Designing a minibinder against a cyclic nucleotide-binding domain protein

The target is a cyclic nucleotide-binding domain protein from Flavobacteriaceae, possibly one domain of a longer chain. The site is a largely hydrophobic helical surface bordered by strands and loops. Every structure and every effect on binding here is computed rather than measured.

Target sequence: MLDAHQISTKSYFIRKGMLRTYFLKDGKEVSEYFCSVNEWINSPRSFMQRKKDIYYIDAIETTEAFSLHVNDLVYLFDHFPEMERYSRLSMGTIFGHLMERITSMRFASAKEKYDHFCETYHDIYHRIPLGMIASYIGITQETLSRIRAEK

Starting binder, 90 residues: GFFLLFFADQLEVFVEGEDPDDQEEVKSLLKALKEDPNEDYVEELVQLVIRYLHKMFPDVDHDEIDRIVKFFFDNWQDLMSEVDKLLKSQ

Here is the predicted structure of the unmutated complex.
């Protein structure tokens, strides 16, 4: 588990469970991305950064992951090329999900945003706590609960 | 570095069905990256992606787009930088 006051150069490869990346806006969590088994994610650090990173990573369920320092990744990729391939595939997956996040911001209704979230995260959305989904979409958990009851 | 070139290739595919001027800008950047991969082109790539997405999604808050693009690049930038340093030191 990391927070905004810690700088990390670790990478994670998830064997079981789920990690979330989020930031704080006006003291409230905003979920940015969710990743699950066989996905690779790095601890975000600003490229143009003069301040500490604003993102947190937490486990939203019991999670087993390889946690590696960046220097270990060069050795890993040299000796286990399949791990490098997984890293490239994860980069593509993250990019695709972030593009879908931008697409969902065009929707006017909370129901459309929720339906799009479920399509984007179709394999895992049922495991994500409602409060985290609500923070991702930008609605209250009460509104989300009402929308889910109408489905 | 290598992951930057990978993303630049992905961007070229992404814009392939779009405005020819956008396609030419991406091809020019990719050519420059192949000739001299360096950190200066990362910033240019980030701004190109941001500019393109602002055009594609004019009704979405620009600050949201910028945050999301920067999140993506920040997720991979430290890895790419450290790998490049290690390869150059050999």
């Amino acid at each position: 588990m990391l927070d905004a006051h810690q700088i990390s150069t670790k990478s994670y490869f998830i064997r079981k469970g789920m990690l979330r990346t989020y930031f704080l806006k006006d003291g409230k969590e905003v979920s940015e991305y969710f990743c699950s088994v066989n996905e690779w994610i790095n601890s975000p650090r600003s490229f143009m950064q003069r301040k500490k990173d604003i993102y947190y990573i937490d486990a939203i369920e019991t999670t087993e992951a390889f946690s590696l320092h960046v220097n270990d990744l060069v050795y890993l990729f040299d000796h286990f090329p399949e791990m490098e391939r997984y890293s490239r595939l994860s980069m593509g997956t993250i990019f695709g999900h972030l593009m879908e996040r931008i697409t969902s911001m065009r929707f006017a209704s909370a129901k459309e945003k929720y339906d799009h979230f479920c399509e984007t995260y179709h394999d895992i959305y049922h495991r994500i706590p409602l409060g985290m989904i609500a923070s991702y979409i930008g609605i209250t958990q009460e509104t989300l609960s009402r929308i889910r009851a109408e489905k | 570095g290598f992951f930057l070139l990978f993303f630049a290739d992905q961007l070229e595919v992404f814009v392939e069905g779009e405005d020819p001027d956008d396609q030419e800008e991406v091809k020019s950047l990719l050519k420059a990256l192949k000739e001299d991969p360096n950190e200066d082109y990362v910033e240019e790539l980030v701004q190109l992606v941001i500019r393109y997405l602002h055009k594609m999604f004019p009704d979405v808050d620009h600050d949201e787009i910028d945050r999301i693009v920067k999140f993506f690049f920040d997720n991979w930038q430290d890895l790419m930088s450290e790998v490049d340093k290690l390869l150059k030191s050999q």

Substitutions are always in the binder, and the residues they touch are the target's. Each round is compared with the current lead, initially the starting design.

Problem. Round 1 puts arginine in place of Glu64, leucine in place of Asn75 and glutamine in place of Glu82. Asn75 hydrogen-bonds with Asn42, while the glutamates touch Met105 and Val70, respectively. Is this an upgrade?

Solution. No, a large predicted downgrade, with no reliable pose. Leucine lacks asparagine's polar side chain, but the cause is unresolved.

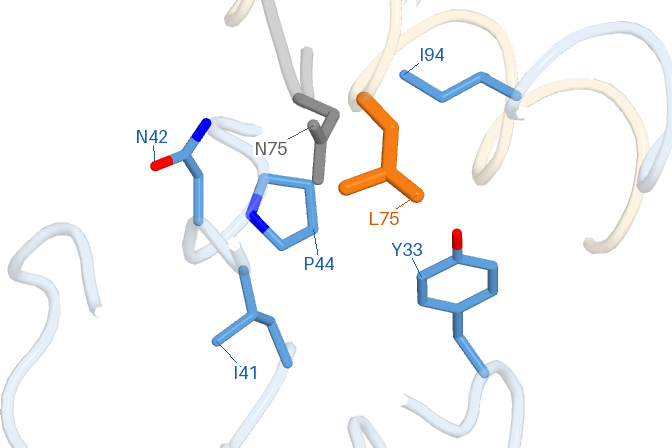
Leucine in place of Asn75 near Asn42 and Pro44, with the old side chain gray, the new orange and target residues blue. Only one of the repeated predictions is pictured each time, with dashes for its possible hydrogen bonds; the discussion ignores those that don't recur across predictions.

Problem. Round 2 tries valine in place of Phe71, threonine in place of Trp76 and methionine in place of Glu82. Phe71 lies against Thr21, Tyr33 and Tyr55, and Trp76 against Met91 and Ile94. What happens to the interaction?

Solution. It is predicted to loosen greatly, leaving no trustworthy pose. Shrinking both aromatics probably removes too much packing.

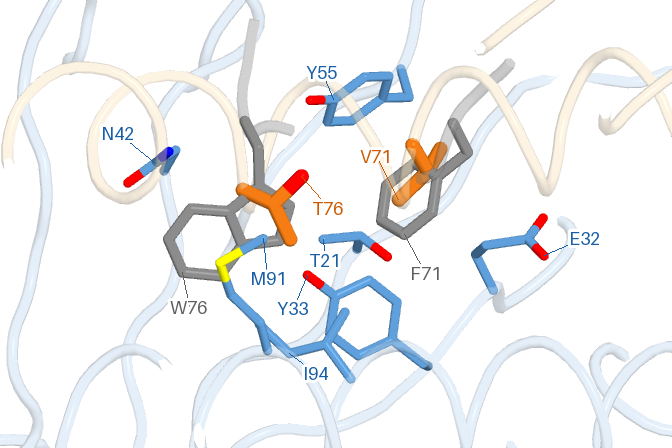
Valine in place of Phe71 and threonine in place of Trp76, with Tyr33, Tyr55, Met91 and Ile94.

Problem. Round 3 brings lysine in place of Phe57, phenylalanine in place of Val60 and serine in place of Arg67. The first two, in a loop, touch Arg106; Arg67 forms a salt bridge with Glu32. Would ordering this give a better binder?

Solution. No, a much worse one is expected, and its placement is uncertain. Lysine may sit poorly beside positively charged Arg106.

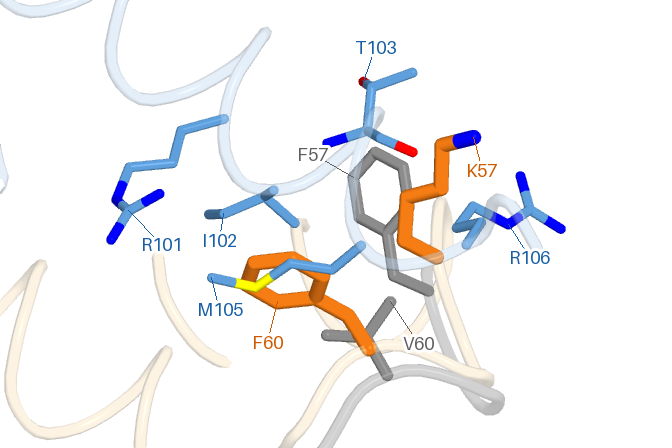
Lysine in place of Phe57 and phenylalanine in place of Val60, overlaid on the earlier pose near Ile102 and Arg106.

Problem. Round 4 has tryptophan in place of Ile68, tyrosine in place of Asp74 and methionine in place of Gln77. Ile68 nestles among Leu98, Arg101, Ile102 and Met105; the other two contact Phe47. Is this an upgrade?

Solution. No, a steep predicted downgrade without a dependable pose. Tryptophan may be too bulky for isoleucine's niche.

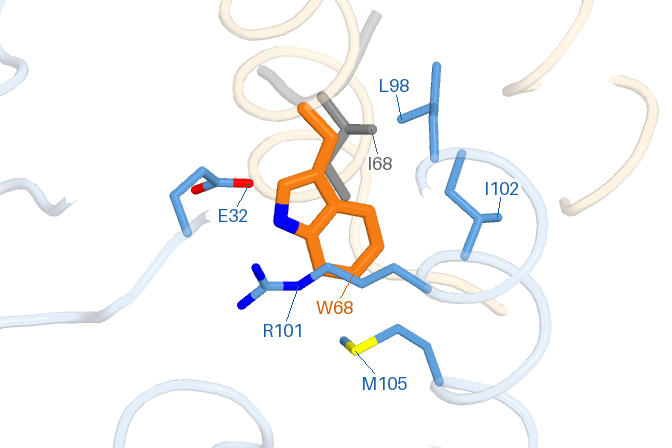
Tryptophan in place of Ile68, among Leu98, Arg101, Ile102 and Met105.

Problem. Round 5 uses methionine in place of Phe7, leucine in place of Phe73 and proline in place of Asn75. Phe7 touches Phe95, Phe73 has no lasting contact, and Asn75 bonds with Asn42. Say what this does to the interaction.

Solution. It tightens in the prediction, and all three substitutions enter the current lead. Leu73 reaches Leu98, Met7 has no steady partner, and Pro75 only grazes Asn42. Better hydrophobic fit may outweigh the lost hydrogen bonds, though no substitution can be credited alone.

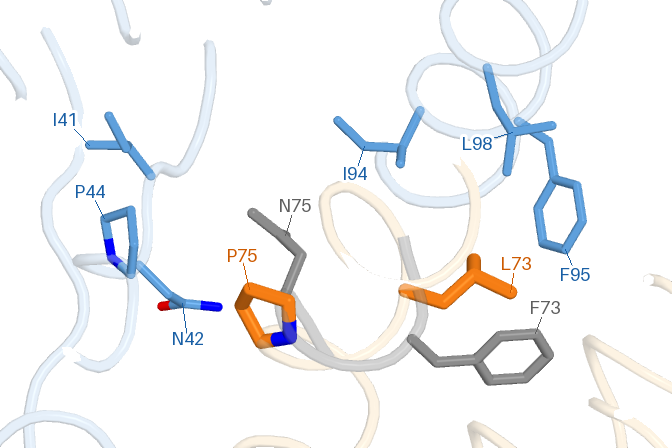
Proline in place of Asn75 and leucine in place of Phe73, with Asn42, Phe95 and Leu98.

Problem. Round 6 puts lysine in place of Gln47, threonine in place of Ile68 and serine in place of Trp76. Gln47 has no steady partner, Ile68 fills its niche, and Trp76 touches Trp40, Met91 and Ile94. Would this be a better binder to order?

Solution. No, a worse one is predicted, and the pose moves. Thr68 loses Met105, while Ser76 hydrogen-bonds to Asp53, probably poor compensation for tryptophan's broad packing.

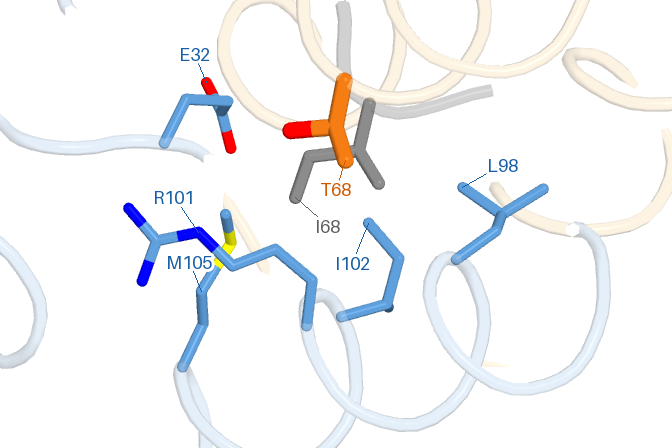
Threonine in place of Ile68, near Leu98, Ile102 and Met105.

Problem. Round 7 tries threonine in place of Phe3, histidine in place of Arg67 and glutamate in place of Gln90. Phe3 rests on Met91, Arg67 touches Phe23 and Glu32, and Gln90 brushes Val74 and Asp78. Is this an upgrade?

Solution. No, a large computed downgrade. His67 keeps Phe23 and hydrogen-bonds to Glu32, but Thr3 and Glu90 lose contact. Less cover over Met91 may contribute.

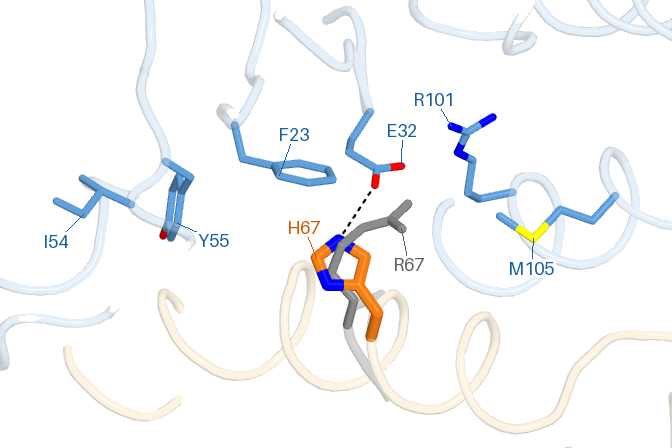
Histidine in place of Arg67, beside Phe23 and Glu32.

Problem. Round 8 brings leucine in place of Phe3, tyrosine in place of Phe14 and lysine in place of Arg67. Phe14 touches Phe95 and Met99; the others sit as before. How does the interaction respond?

Solution. It loosens in the model. Leu3 and Tyr14 keep their partners, while Lys67 loses Phe23 and Glu32. Even conservative changes may disturb the fit, but the blame cannot be apportioned.

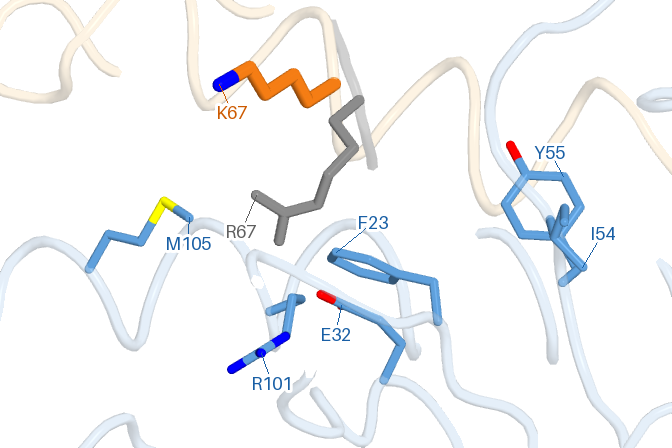
Lysine in place of Arg67, with Phe23, Glu32 and Arg101.

Problem. Round 9 has tryptophan in place of Phe2, glutamate in place of Val60 and proline in place of Glu64. Phe2 touches Phe77 and Glu84, Val60 touches Met105 and Arg106, and Glu64 touches Met105. Would ordering this give a better binder?

Solution. No, a far worse one is predicted. Trp2 moves to Ser87 and Arg88, Glu60 loses Arg106, and the binder's Asp59 loses its salt bridge to Arg106. Helix-breaking proline may unsettle the adjoining loop.

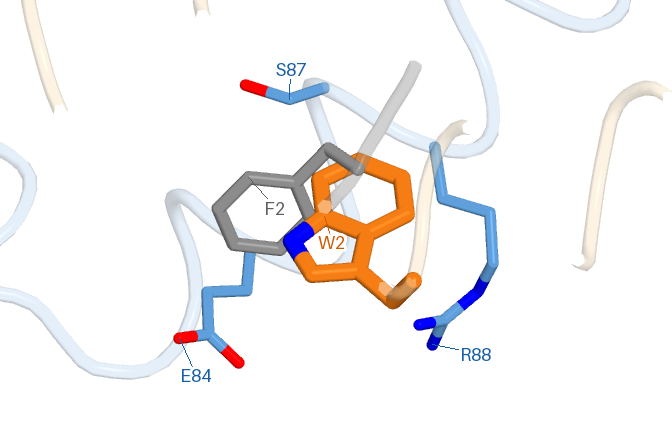
Tryptophan in place of Phe2 near Glu84, Ser87 and Arg88, with the old binder overlaid on the new pose.

Problem. Round 10 uses lysine in place of Glu82, phenylalanine in place of Val83 and tyrosine in place of Leu86. The old residues lie along Val70, Val74 and Phe77. Is this an upgrade?

Solution. No, a large predicted downgrade. Yet Lys82 hydrogen-bonds to the backbone of Phe47, Tyr86 hydrogen-bonds to Asp78, and Phe83 packs more widely. These contacts do not explain the result.

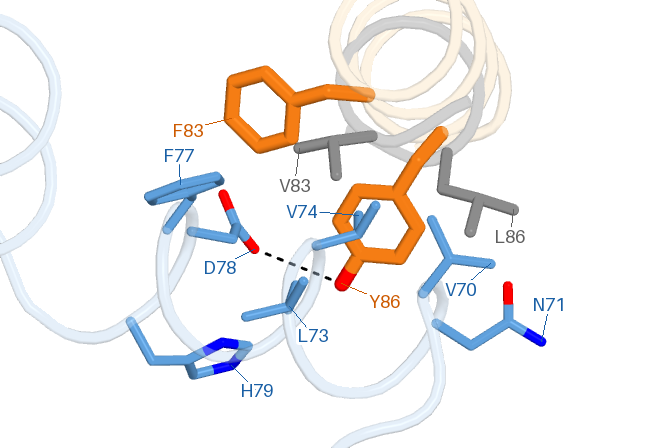
Phenylalanine in place of Val83 and tyrosine in place of Leu86, against Val74, Phe77 and Asp78.

Problem. Round 11 puts tryptophan in place of Ile68, tyrosine in place of Phe71 and phenylalanine in place of Val83. The old residues' partners include Ile102, Tyr55 and Phe77, respectively. Say what this does to the interaction.

Solution. It is predicted to loosen sharply, with no credible pose. Every side chain grows, so crowding is plausible.

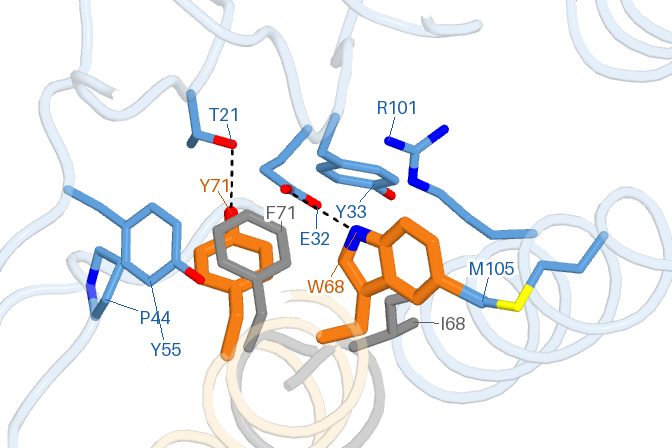
Tryptophan in place of Ile68 and tyrosine in place of Phe71, with Tyr33, Tyr55, Arg101 and Met105.

Problem. Round 12 tries tyrosine in place of Leu53, phenylalanine in place of Leu73 and isoleucine in place of Leu87. Leu53 touches Met99 and Ile102, Leu73 touches Leu98, and Leu87 touches Val74 and Asp78. Would this be a better binder to order?

Solution. No, a much worse one is expected. Tyr53 trades Met99 for Leu98, Phe73 turns to Phe95, and Ile87 loses contact. Leucine's shape may suit these surfaces better.

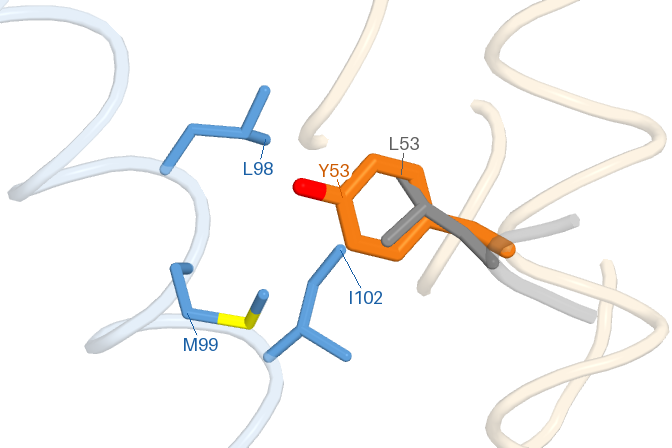
Tyrosine in place of Leu53, near Leu98, Met99 and Ile102.

Problem. Round 13 brings glutamate in place of Arg67, serine in place of Met80 and glutamine in place of Glu82. Arg67 pairs with Glu32 but lies near Arg101, Met80 skims Trp40 and Met91, and Glu82 touches Val70. Is this an upgrade?

Solution. Yes, a predicted upgrade, and all three join the current lead. Gln82 keeps Val70, meets Arg45 and hydrogen-bonds to Thr9; Glu67 and Ser80 have no steady partners. The new bond and less repulsion from Arg101 may help. Neither is sufficient explanation, since Gln82 also appeared in round 1 and other replacements of Arg67 fared poorly.

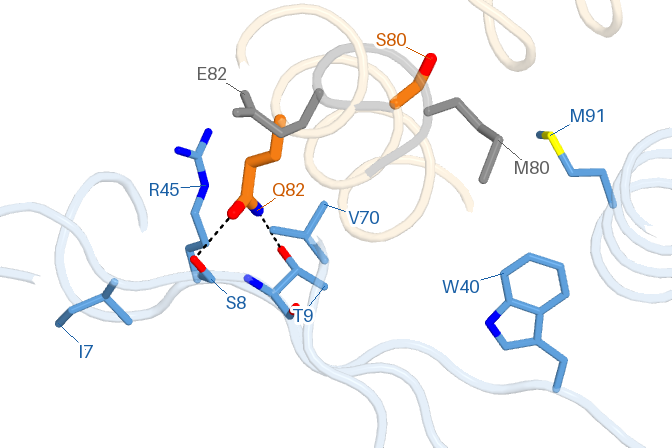
Glutamine in place of Glu82 and serine in place of Met80, with Thr9, Trp40, Arg45 and Val70.

Problem. Round 14 has arginine in place of Glu67, serine in place of Trp76 and methionine in place of Leu86. Glu67 has no steady contact, Trp76 covers Trp40, Met91 and Ile94, and Leu86 touches Val70, Asn71 and Val74. What happens to the interaction?

Solution. It loosens in the prediction, and the binder shifts. Arg67 regains Glu32, Ser76 finds Asp53, and Met86 moves to Leu19 and Ala59. Again, tryptophan seems to anchor the pose.

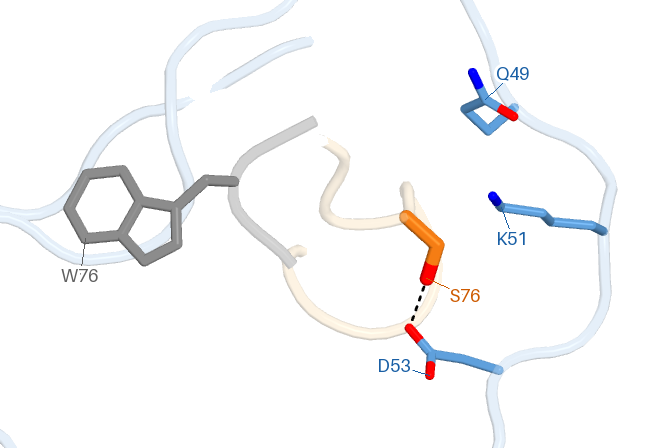
Serine in place of Trp76 near Asp53, with the old binder overlaid on the new pose.

Problem. Round 15 uses tyrosine in place of Phe14, asparagine in place of Pro75 and serine in place of Trp76. Phe14 touches Phe95, Pro75 now rests on Asn42 and Pro44, and Trp76 sits as before. Would ordering this give a better binder?

Solution. No, a far worse one is predicted, without a reliable pose. Losing tryptophan is again a suspect, though never tested alone.

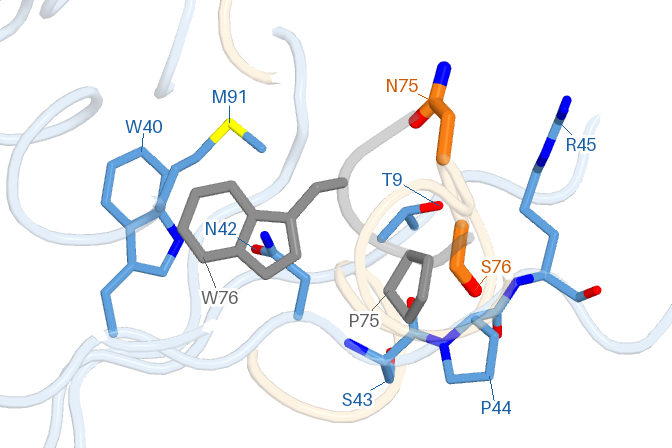
Asparagine in place of Pro75 and serine in place of Trp76, overlaid on the earlier pose near Trp40, Asn42 and Pro44.

The best design comes from round 13 and carries Met7, Glu67, Leu73, Pro75, Ser80 and Gln82. It is predicted to bind far better than the start, with a confidently modelled interface.

Final sequence: GFFLLFMADQLEVFVEGEDPDDQEEVKSLLKALKEDPNEDYVEELVQLVIRYLHKMFPDVDHDEIDEIVKFFLDPWQDLSSQVDKLLKSQ

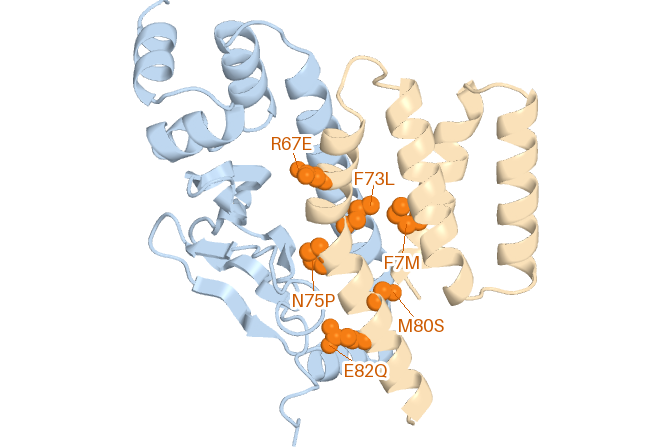
The final complex, with the target pale blue, the binder pale orange and changed side chains as orange spheres.

What does this target want? The predictions favor a broad hydrophobic face, although substitutions made in groups leave each position's role an inference. The binder's aromatics carry much of it: Trp76 against Trp40, Met91 and Ile94; Phe71 and Phe72 near Glu32; Phe57 against Met99 and Ile102; and Phe2, Phe3 and Phe6 over Met91. Aliphatic side chains suit binder positions 53, 60, 68, 73, 83, 86 and 87, with proline at 75. At the rim, the binder's Asp9, Asp59 and Asp78 pair with the target's Arg88, Arg106 and Arg45, and Gln82 bonds to Thr9.

The predictions argue against shrinking Trp76, forcing aromatics into the aliphatic positions, disturbing the binder's loop around Phe57, or assuming that an extra hydrogen bond or salt bridge makes a better design.